# Reading a minibinder against thioredoxin-dependent peroxiredoxin, mutation by mutation

The target is a bacterial thioredoxin-dependent peroxiredoxin, one of a family of enzymes that break down peroxides. Nothing here was measured: the structures are computed, and the effect of each mutation is inferred from how a structure prediction model rates the interface.

Target sequence: MTETRLNVGDTAPAFSLADATGNTVSLSDYAGQRVLVYFYPRANTPGCTKEACDFRDSLEELNGLNIAVVGISPDKPEALAKFRDDHDLNFPLLSDPDKSVMTAYGAFGEKKNYGKVVQGVIRSTFLVEPDGTIGQTHYNVKATGHVARVMKGLE

Starting binder, 63 residues: SLEELYEYYEIYRRLRRELRRKRRQRRQQGGGQPTPEEIELQAMIMDLQDIMAEEMDQLAAQQ

Computed backbone of the complex, before any changes:
Amino acid sequence: MTETRLNVGDTAPAFSLADATGNTVSLSDYAGQRVLVYFYPRANTPGCTKEACDFRDSLEELNGLNIAVVGISPDKPEALAKFRDDHDLNFPLLSDPDKSVMTAYGAFGEKKNYGKVVQGVIRSTFLVEPDGTIGQTHYNVKATGHVARVMKGLE
Amino acid sequence: SLEELYEYYEIYRRLRRELRRKRRQRRQQGGGQPTPEEIELQAMIMDLQDIMAEEMDQLAAQQ
């Protein structure tokens, strides 16, 4: 079985995806700073909401470290706009409806849900360095407590 | 599949019953903040709700 997981030091796969307003956001927009790129299965579900709100609540601290946050899911921009507005989210939410970007990051594929092997979004987070290389990988994370663990790993 | 969704829903129901039981026991023993076990059960319930939502999306896309 071939895994498409990224390693520290790999070039981060590029993306150019529509955000909640339909504007294109590209990984190259973050050249020269660190960005946390995270993948989640679906806007406005309880776990995805908890994770997004935790990133929202940490964003001032992250920006103080010159670290941006971008969230990516298969949702269409309209659902992302509602998600942003429902929870006052303050970072870009990007639409990957064909799952090509999340597949390139290894964030889509086989996973186990209570003993069942399914295909789906693998909740994951990547720290992309200013030069575009992967500095950290976090695969198969739980929504609750994840952001706190990421923050601890930064200091 | 619908079969997998039903199985997730049954697990969800069991977790909800256990959480209610833990909350009741805590309140009968003097109350206070949620215990670590209650927090973990709530986290598991939230994860399962996400899983069920994703499965429902996949089933809808098969139409």

The starting binder places two helices on the target. Helix 2 does most of the work. Its D50 forms a salt bridge with target R123 and H-bonds to T45 and to the backbone of G47 and C48. Nearby, D57 pairs with target R42, and E54 pairs with K111 while H-bonding to the backbone of V121. M46 and Q49 pack against P46, L48 against Y114, and I51 against N113 and Y114. Helix 1 adds E7, in a salt bridge with K116, plus Y8 on N113 and I11 on Y114.

Each trial below changes the best design so far, so try guessing the result from the heading before reading on.

## Trial 1: Y8F + Q49M + I51V + Q42E

This set is predicted to diminish binding, so the starting design stays the best so far. Before the change, binder Y8 packs on target N113, Q49 on P46, and I51 on N113 and Y114. In the new model F8, M49 and V51 all lack steady contacts, and Q42 had none to lose. The whole pose also shifts, so the loss probably reflects the new placement, and no single mutation can be blamed.

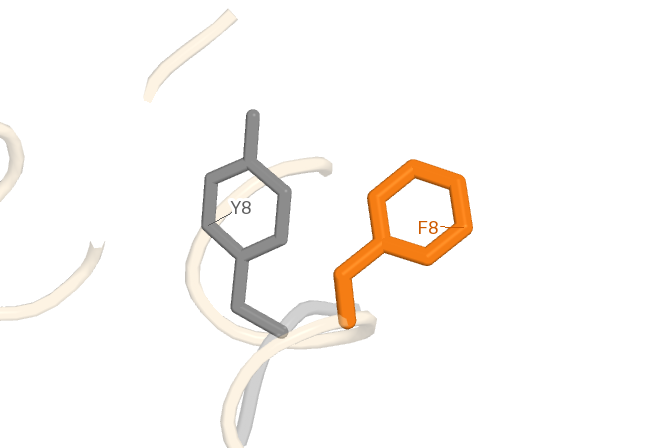
Y8F in close-up, with the old side chain gray and the new one orange; no residue of the target, which would be blue, is close enough to be drawn. Only one of the repeated predictions is pictured each time, with dashes for its possible hydrogen bonds; the discussion ignores those that don't recur across predictions.

## Trial 2: D50Q + D57E

The modelled interaction gets much weaker, and neither mutation is kept. D50 holds R123, T45 and the G47–C48 backbone, while D57 holds R42. With Q50 and E57 the model no longer settles on a trustworthy placement, so the new contacts can't be read. A likely factor is charge: glutamine is neutral and cannot replace the salt bridge to R123, whereas E57 at least stays acidic.

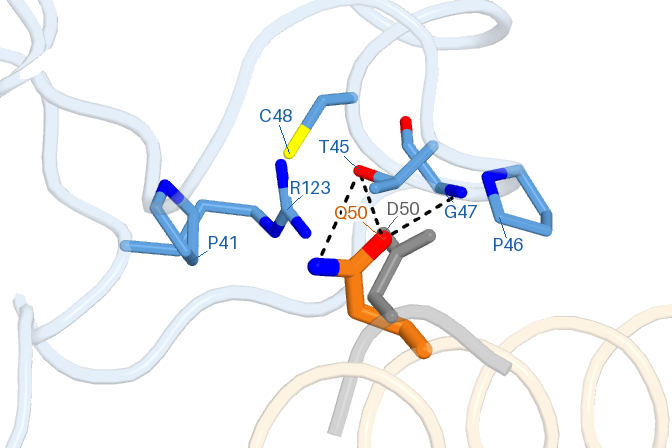
D50Q in close-up, with target residues P41, T45, P46, G47, C48 and R123.

## Trial 3: D50Y + I51N + E54W + D57L

These four come out far behind in the prediction, and the starting design still leads. Three of the replaced residues are acids facing basic target residues: D50 with R123, E54 with K111, D57 with R42. The fourth, I51, packs on N113 and Y114. The variant has no reliable pose. Removing three negative charges from a basic surface probably hurts, though the trial can't divide the damage among the positions.

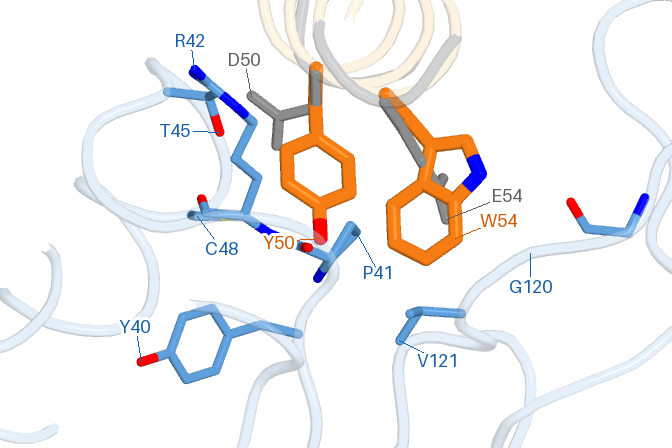
E54W and D50Y in close-up, the variant laid onto the earlier design's pose, with target residues including R42, T45, C48 and V121.

## Trial 4: L48I + Q49I + D50F + I51F

Together these mutations are computed to be strongly unfavorable, and none is carried forward. L48 loses its packing on Y114 and Q49 its packing on P46. F50 now rests on T144 instead of bonding with R123, T45 and the loop backbone, and F51 only grazes Y114. The binder also sits differently. Phenylalanine can offer neither charge nor H-bonds at position 50, which plausibly contributes.

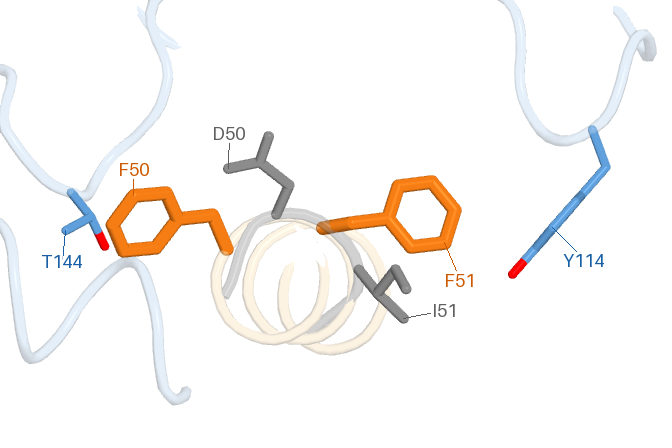
D50F and I51F in close-up, the old binder laid onto the new pose, with target residues Y114 and T144.

## Trial 5: Y8A + I51L + E4D + E54D

Here too the modelled interaction becomes much weaker, leaving the starting design in front. Y8 and I51 both pack on N113, with I51 also on Y114; E54 pairs with K111, and E4 sits at the edge of K116 and V118. No dependable pose emerges for the variant. E4D and E54D keep their charge, so the loss of the aromatic ring in Y8A is one plausible contributor, but the four were not tested apart.

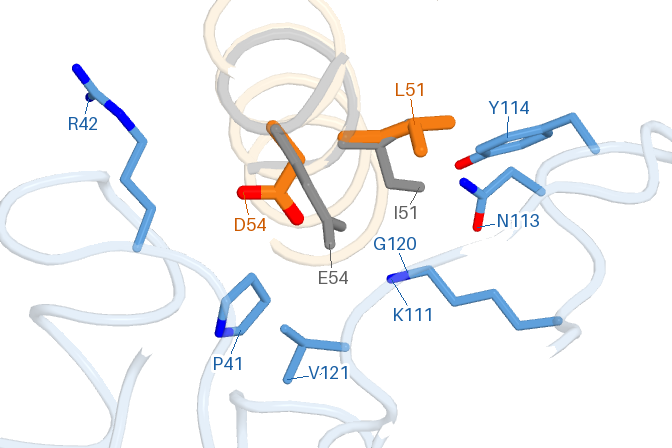
E54D and I51L in close-up, the variant laid onto the earlier design's pose, with target residues including K111, N113, Y114 and V121.

## Trial 6: E4I + L15V

This pair is predicted to boost binding, and both mutations are carried forward. E4 was only at the fringe of K116 and V118, whereas I4 packs properly on V118, a sensible match of nonpolar with nonpolar. V15 loses a marginal touch on Y114. Elsewhere, E7 and Y8 now pack on K116 and M44 on Y114, while M46 gives up G47.

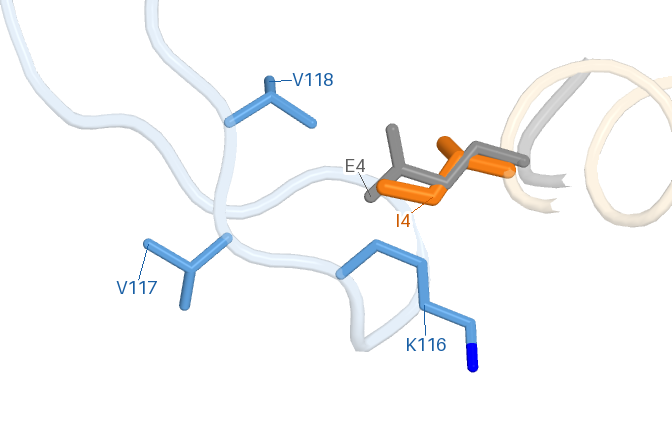
E4I in close-up, with target residues K116, V117 and V118.

## Trial 7: M46K + L48M

Against the new best design so far, this pair comes out far behind, and it is dropped. M46 packs on P46 and L48 on Y114, and the variant's placement is too uncertain to show what replaces those contacts. One possible reason is that K46 brings a positive charge close to the target's own K50. L48M is the milder swap, since both side chains are nonpolar, but its share is unknown.

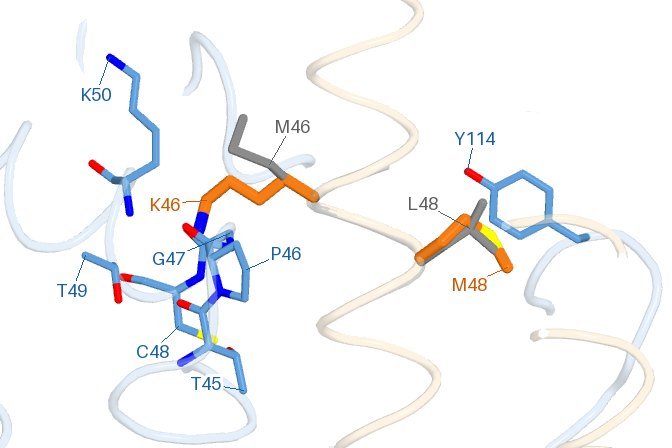
M46K and L48M in close-up, the variant laid onto the earlier design's pose, with target residues including P46, G47, K50 and Y114.

## Trial 8: I51S + Q62A

The prediction puts this variant ahead, so S51 and A62 join the best design so far. I51 had packed on N113 and Y114; S51 gives up that packing and H-bonds to N113 instead. Y8 gains an H-bond to N113 as well. There are costs: Y8 no longer packs on K116, and D47 loses a salt bridge with K142. A small polar side chain probably suits the polar N113 better. Position 62 makes no steady contact before or after.

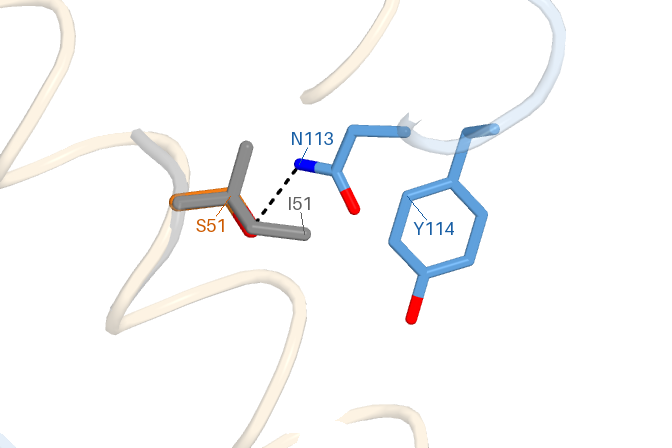
I51S in close-up, with target residues N113 and Y114.

## Trial 9: A43S + E10L

Predicted binding is about the same, so the best design so far stands and neither mutation is kept. A43 packs on T144; S43 does so too and adds an H-bond to it. Against that, M44 loses its packing on Y114. Position 10 touches nothing steadily in either version. The gain and the loss may roughly cancel.

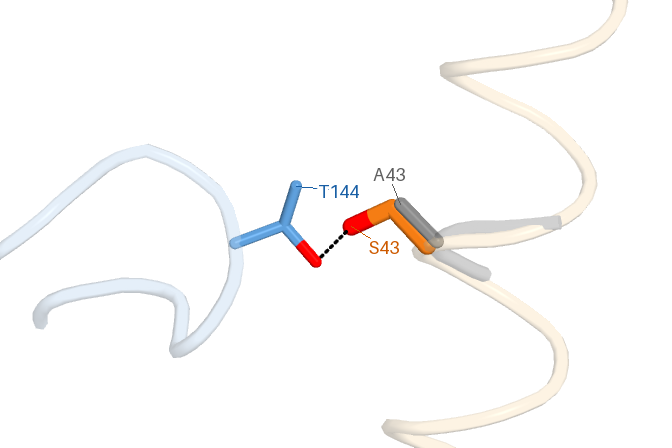
A43S in close-up, with target residue T144.

## Trial 10: A53W + A43S + E7D + L59I

This combination is computed to be favorable, and all four mutations are carried forward. A53 packs on R42 alone, while W53 covers both R42 and T45, probably because the larger aromatic surface reaches further. S43 again H-bonds to T144. D7 keeps the salt bridge and packing that E7 had with K116, and M46 gains K50. Position 59 has no steady contact. The four arrived together, so the credit is shared.

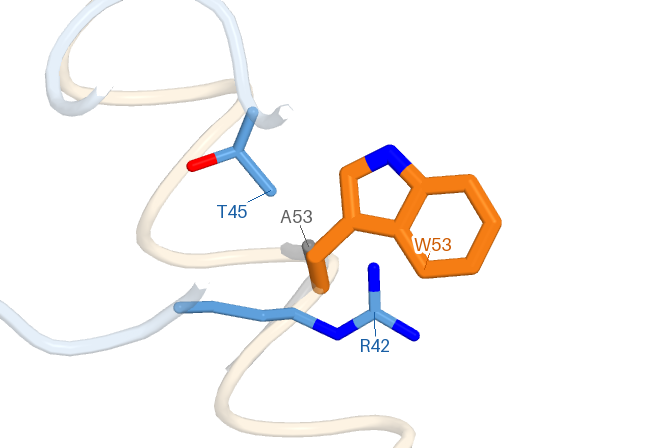
A53W in close-up, with target residues R42 and T45.

## Trial 11: I4L + S43E

The modelled interaction gets weaker, and the best design so far keeps I4 and S43. L4 still packs on V118 and even adds K116, so its contacts don't look like the problem. E43 still packs on T144 but loses the H-bond that S43 made, and M46 no longer reaches K50. Those losses fit the drop, without proving which mutation causes it.

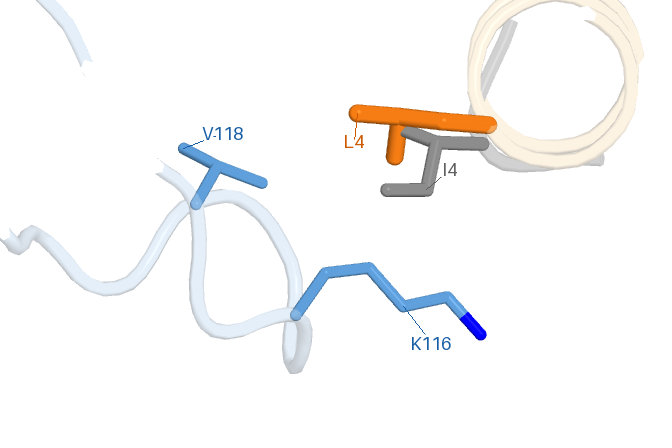
I4L in close-up, with target residues K116 and V118.

## Trial 12: Y8D + Q58R

This pair is predicted to diminish binding and is not kept. Y8 H-bonds to N113 and packs on both N113 and Y114. D8 holds on to the H-bond but loses the packing, as expected when an aromatic ring is swapped for a short acid. R58 keeps Q58's H-bond to the backbone of Q119 and adds packing on V118 and Q119, which evidently doesn't make up the difference.

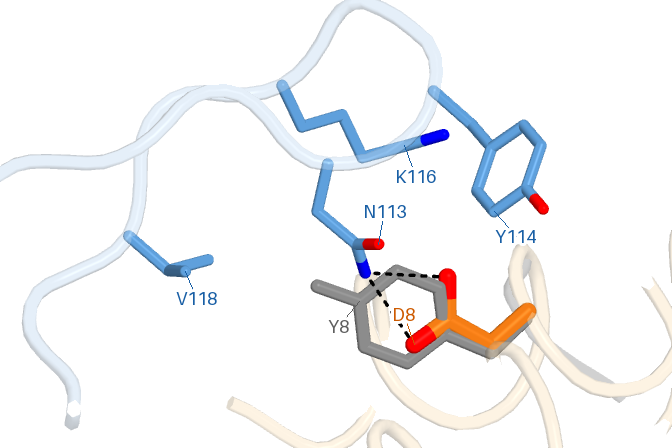
Y8D in close-up, with target residues N113, Y114, K116 and V118.

## Trial 13: Y8F + W53A

The variant falls behind in the prediction, so Y8 and W53 stay. F8 keeps its ring and packs on N113, K116 and V118, but it loses the H-bond to N113 and the contact with Y114; without a hydroxyl, phenylalanine cannot make that bond. A53 retains R42 and gives up T45. Both changes cost contacts, and the trial doesn't separate them.

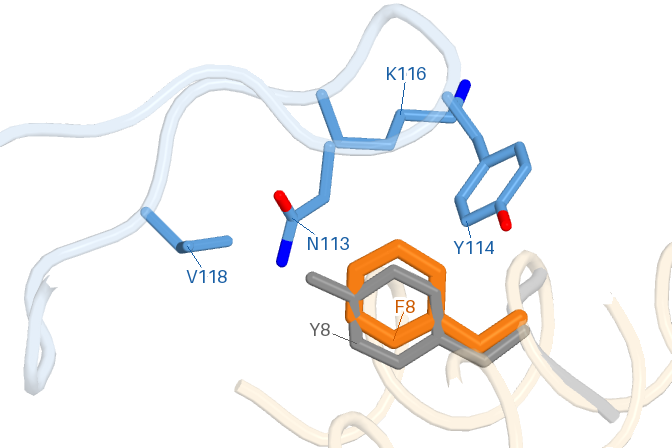
Y8F in close-up, with target residues N113, Y114, K116 and V118.

## Trial 14: D7Q + D47K

Binding is predicted to drop sharply, and the best design so far is unchanged. D7 makes a salt bridge with K116, while Q7 packs on Y114 instead. D47 H-bonds to and packs on Y114, but K47 has no steady contact. S43 also loses its packing on T144. Giving up the negative charge opposite K116 is a likely part of the loss.

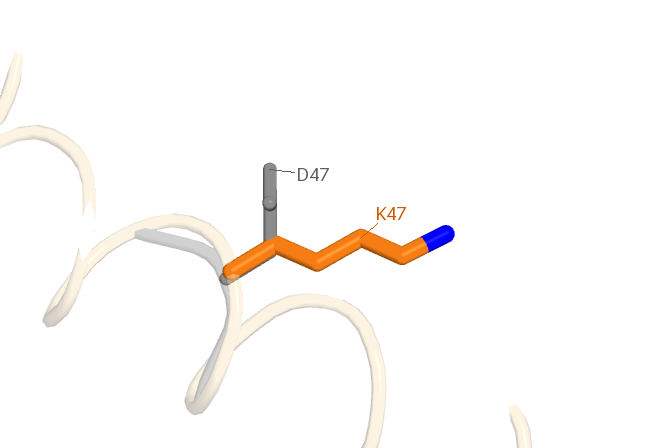
D47K in close-up, the old binder laid onto the new pose; no target residue is close enough to be drawn.

## Trial 15: E54D + E55R

This one makes next to no difference in the prediction, and the mutations are not carried forward. D54 preserves everything E54 did: packing on P41, the salt bridge with K111 and the H-bond to the backbone of V121, with some added packing on V121. Keeping the acid probably explains the tolerance. R55 stays marginal, near V118 and Q119. Elsewhere, I4 gains K116, and Q58 trades its H-bond to the Q119 backbone for packing on F108.

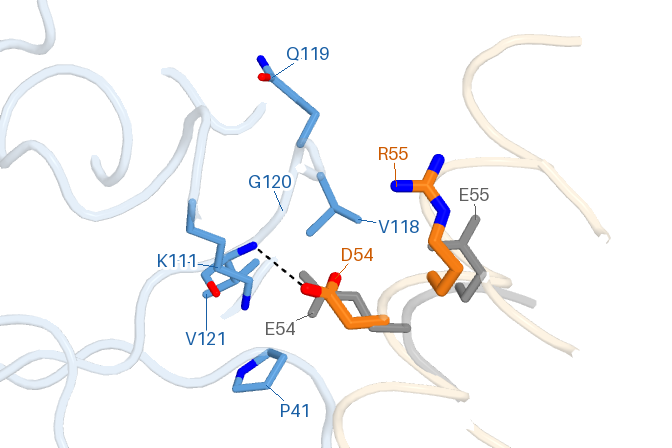
E54D and E55R in close-up, with target residues including P41, K111, V118, Q119 and V121.

## Trial 16: D50I + D7A

The pair is computed to be highly unfavorable, and both aspartates remain. D7 pairs with K116, and D50 with R123, T45 and the backbone of G47 and C48. The model finds no placement it trusts for the variant. Isoleucine and alanine are both uncharged and cannot form either salt bridge, a likely reason for the fall.

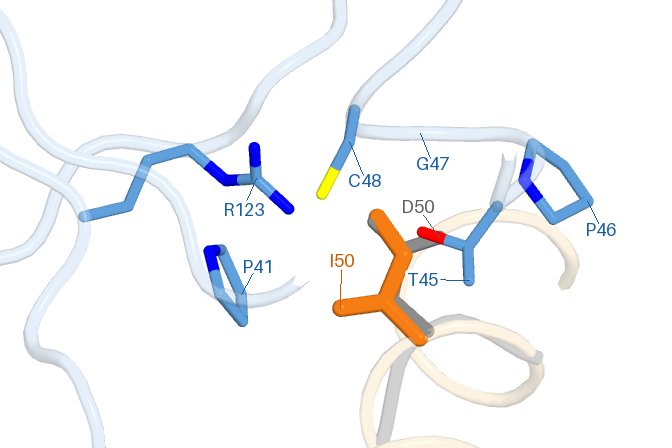
D50I in close-up, the variant laid onto the earlier design's pose, with target residues including T45, G47, C48 and R123.

## Trial 17: M46Q + L48F

The modelled interaction becomes far weaker, and neither mutation is kept. Q46 still packs on P46 and gains an H-bond to T144, but loses K50. F48 packs on Y114 just as L48 did, while Y8 lets go of Y114. These changes look modest beside the size of the drop, so the contacts don't fully explain it.

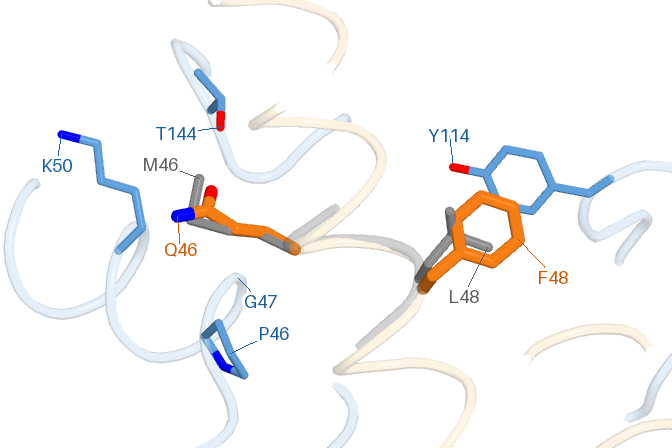
M46Q and L48F in close-up, with target residues P46, G47, K50, Y114 and T144.

## The final design

The best design overall is the one from trial 10, carrying E4I, L15V, I51S, Q62A, E7D, A43S, A53W and L59I. It is predicted to bind far better than the starting binder.

Final binder: SLEILYDYYEIYRRVRRELRRKRRQRRQQGGGQPTPEEIELQSMIMDLQDSMWEEMDQIAAAQ

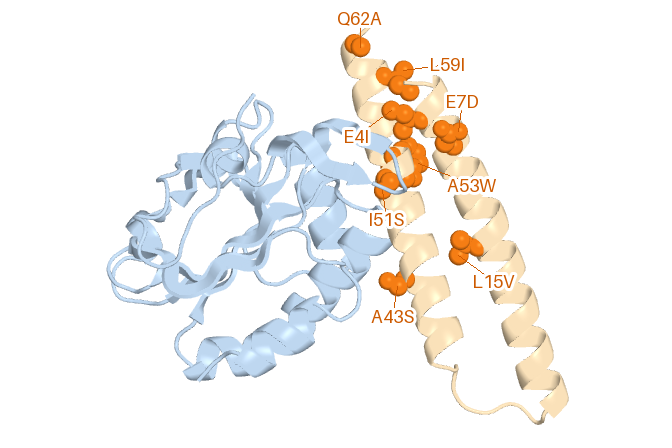
The whole final complex, with the target pale blue, the binder pale orange, and the side chains that differ from the start shown as orange spheres.

## What this target wants from a binder

The predictions favor acids on helix 2 facing the target's basic residues. D50 is the clearest case: Q, Y, F and I all come out far behind there, always alongside other mutations. D57, opposite R42, also looks worth keeping, though it was only changed together with D50. At position 54, facing K111, the acid seems to matter more than its length, since aspartate holds up in trial 15. On helix 1, an acid at position 7 suits K116, and both neutral replacements appear in variants that fall sharply.

Around N113 and Y114, the predictions favor tyrosine at position 8, which offers both a ring and an H-bond; F, A and D all appear in losing sets. Serine at 51 is the only replacement there found in a winning variant, while V, L, N and F all sit in losing ones. L48 and M46 are best left alone, as every set that changes them does far worse, even when much of the visible contact survives.

At the edges, a nonpolar residue at position 4 suits V118, tryptophan at 53 covers R42 and T45, and serine at 43 can H-bond to T144. Serine's own contribution looks small, given the flat result in trial 9.

What to avoid, on these predictions, is neutralizing the acids that face R123, R42, K111 and K116, or placing a lysine at position 46 or 47. Most mutations were tested in groups, so single changes at 8, 46, 48 and 51 would be the most informative next step.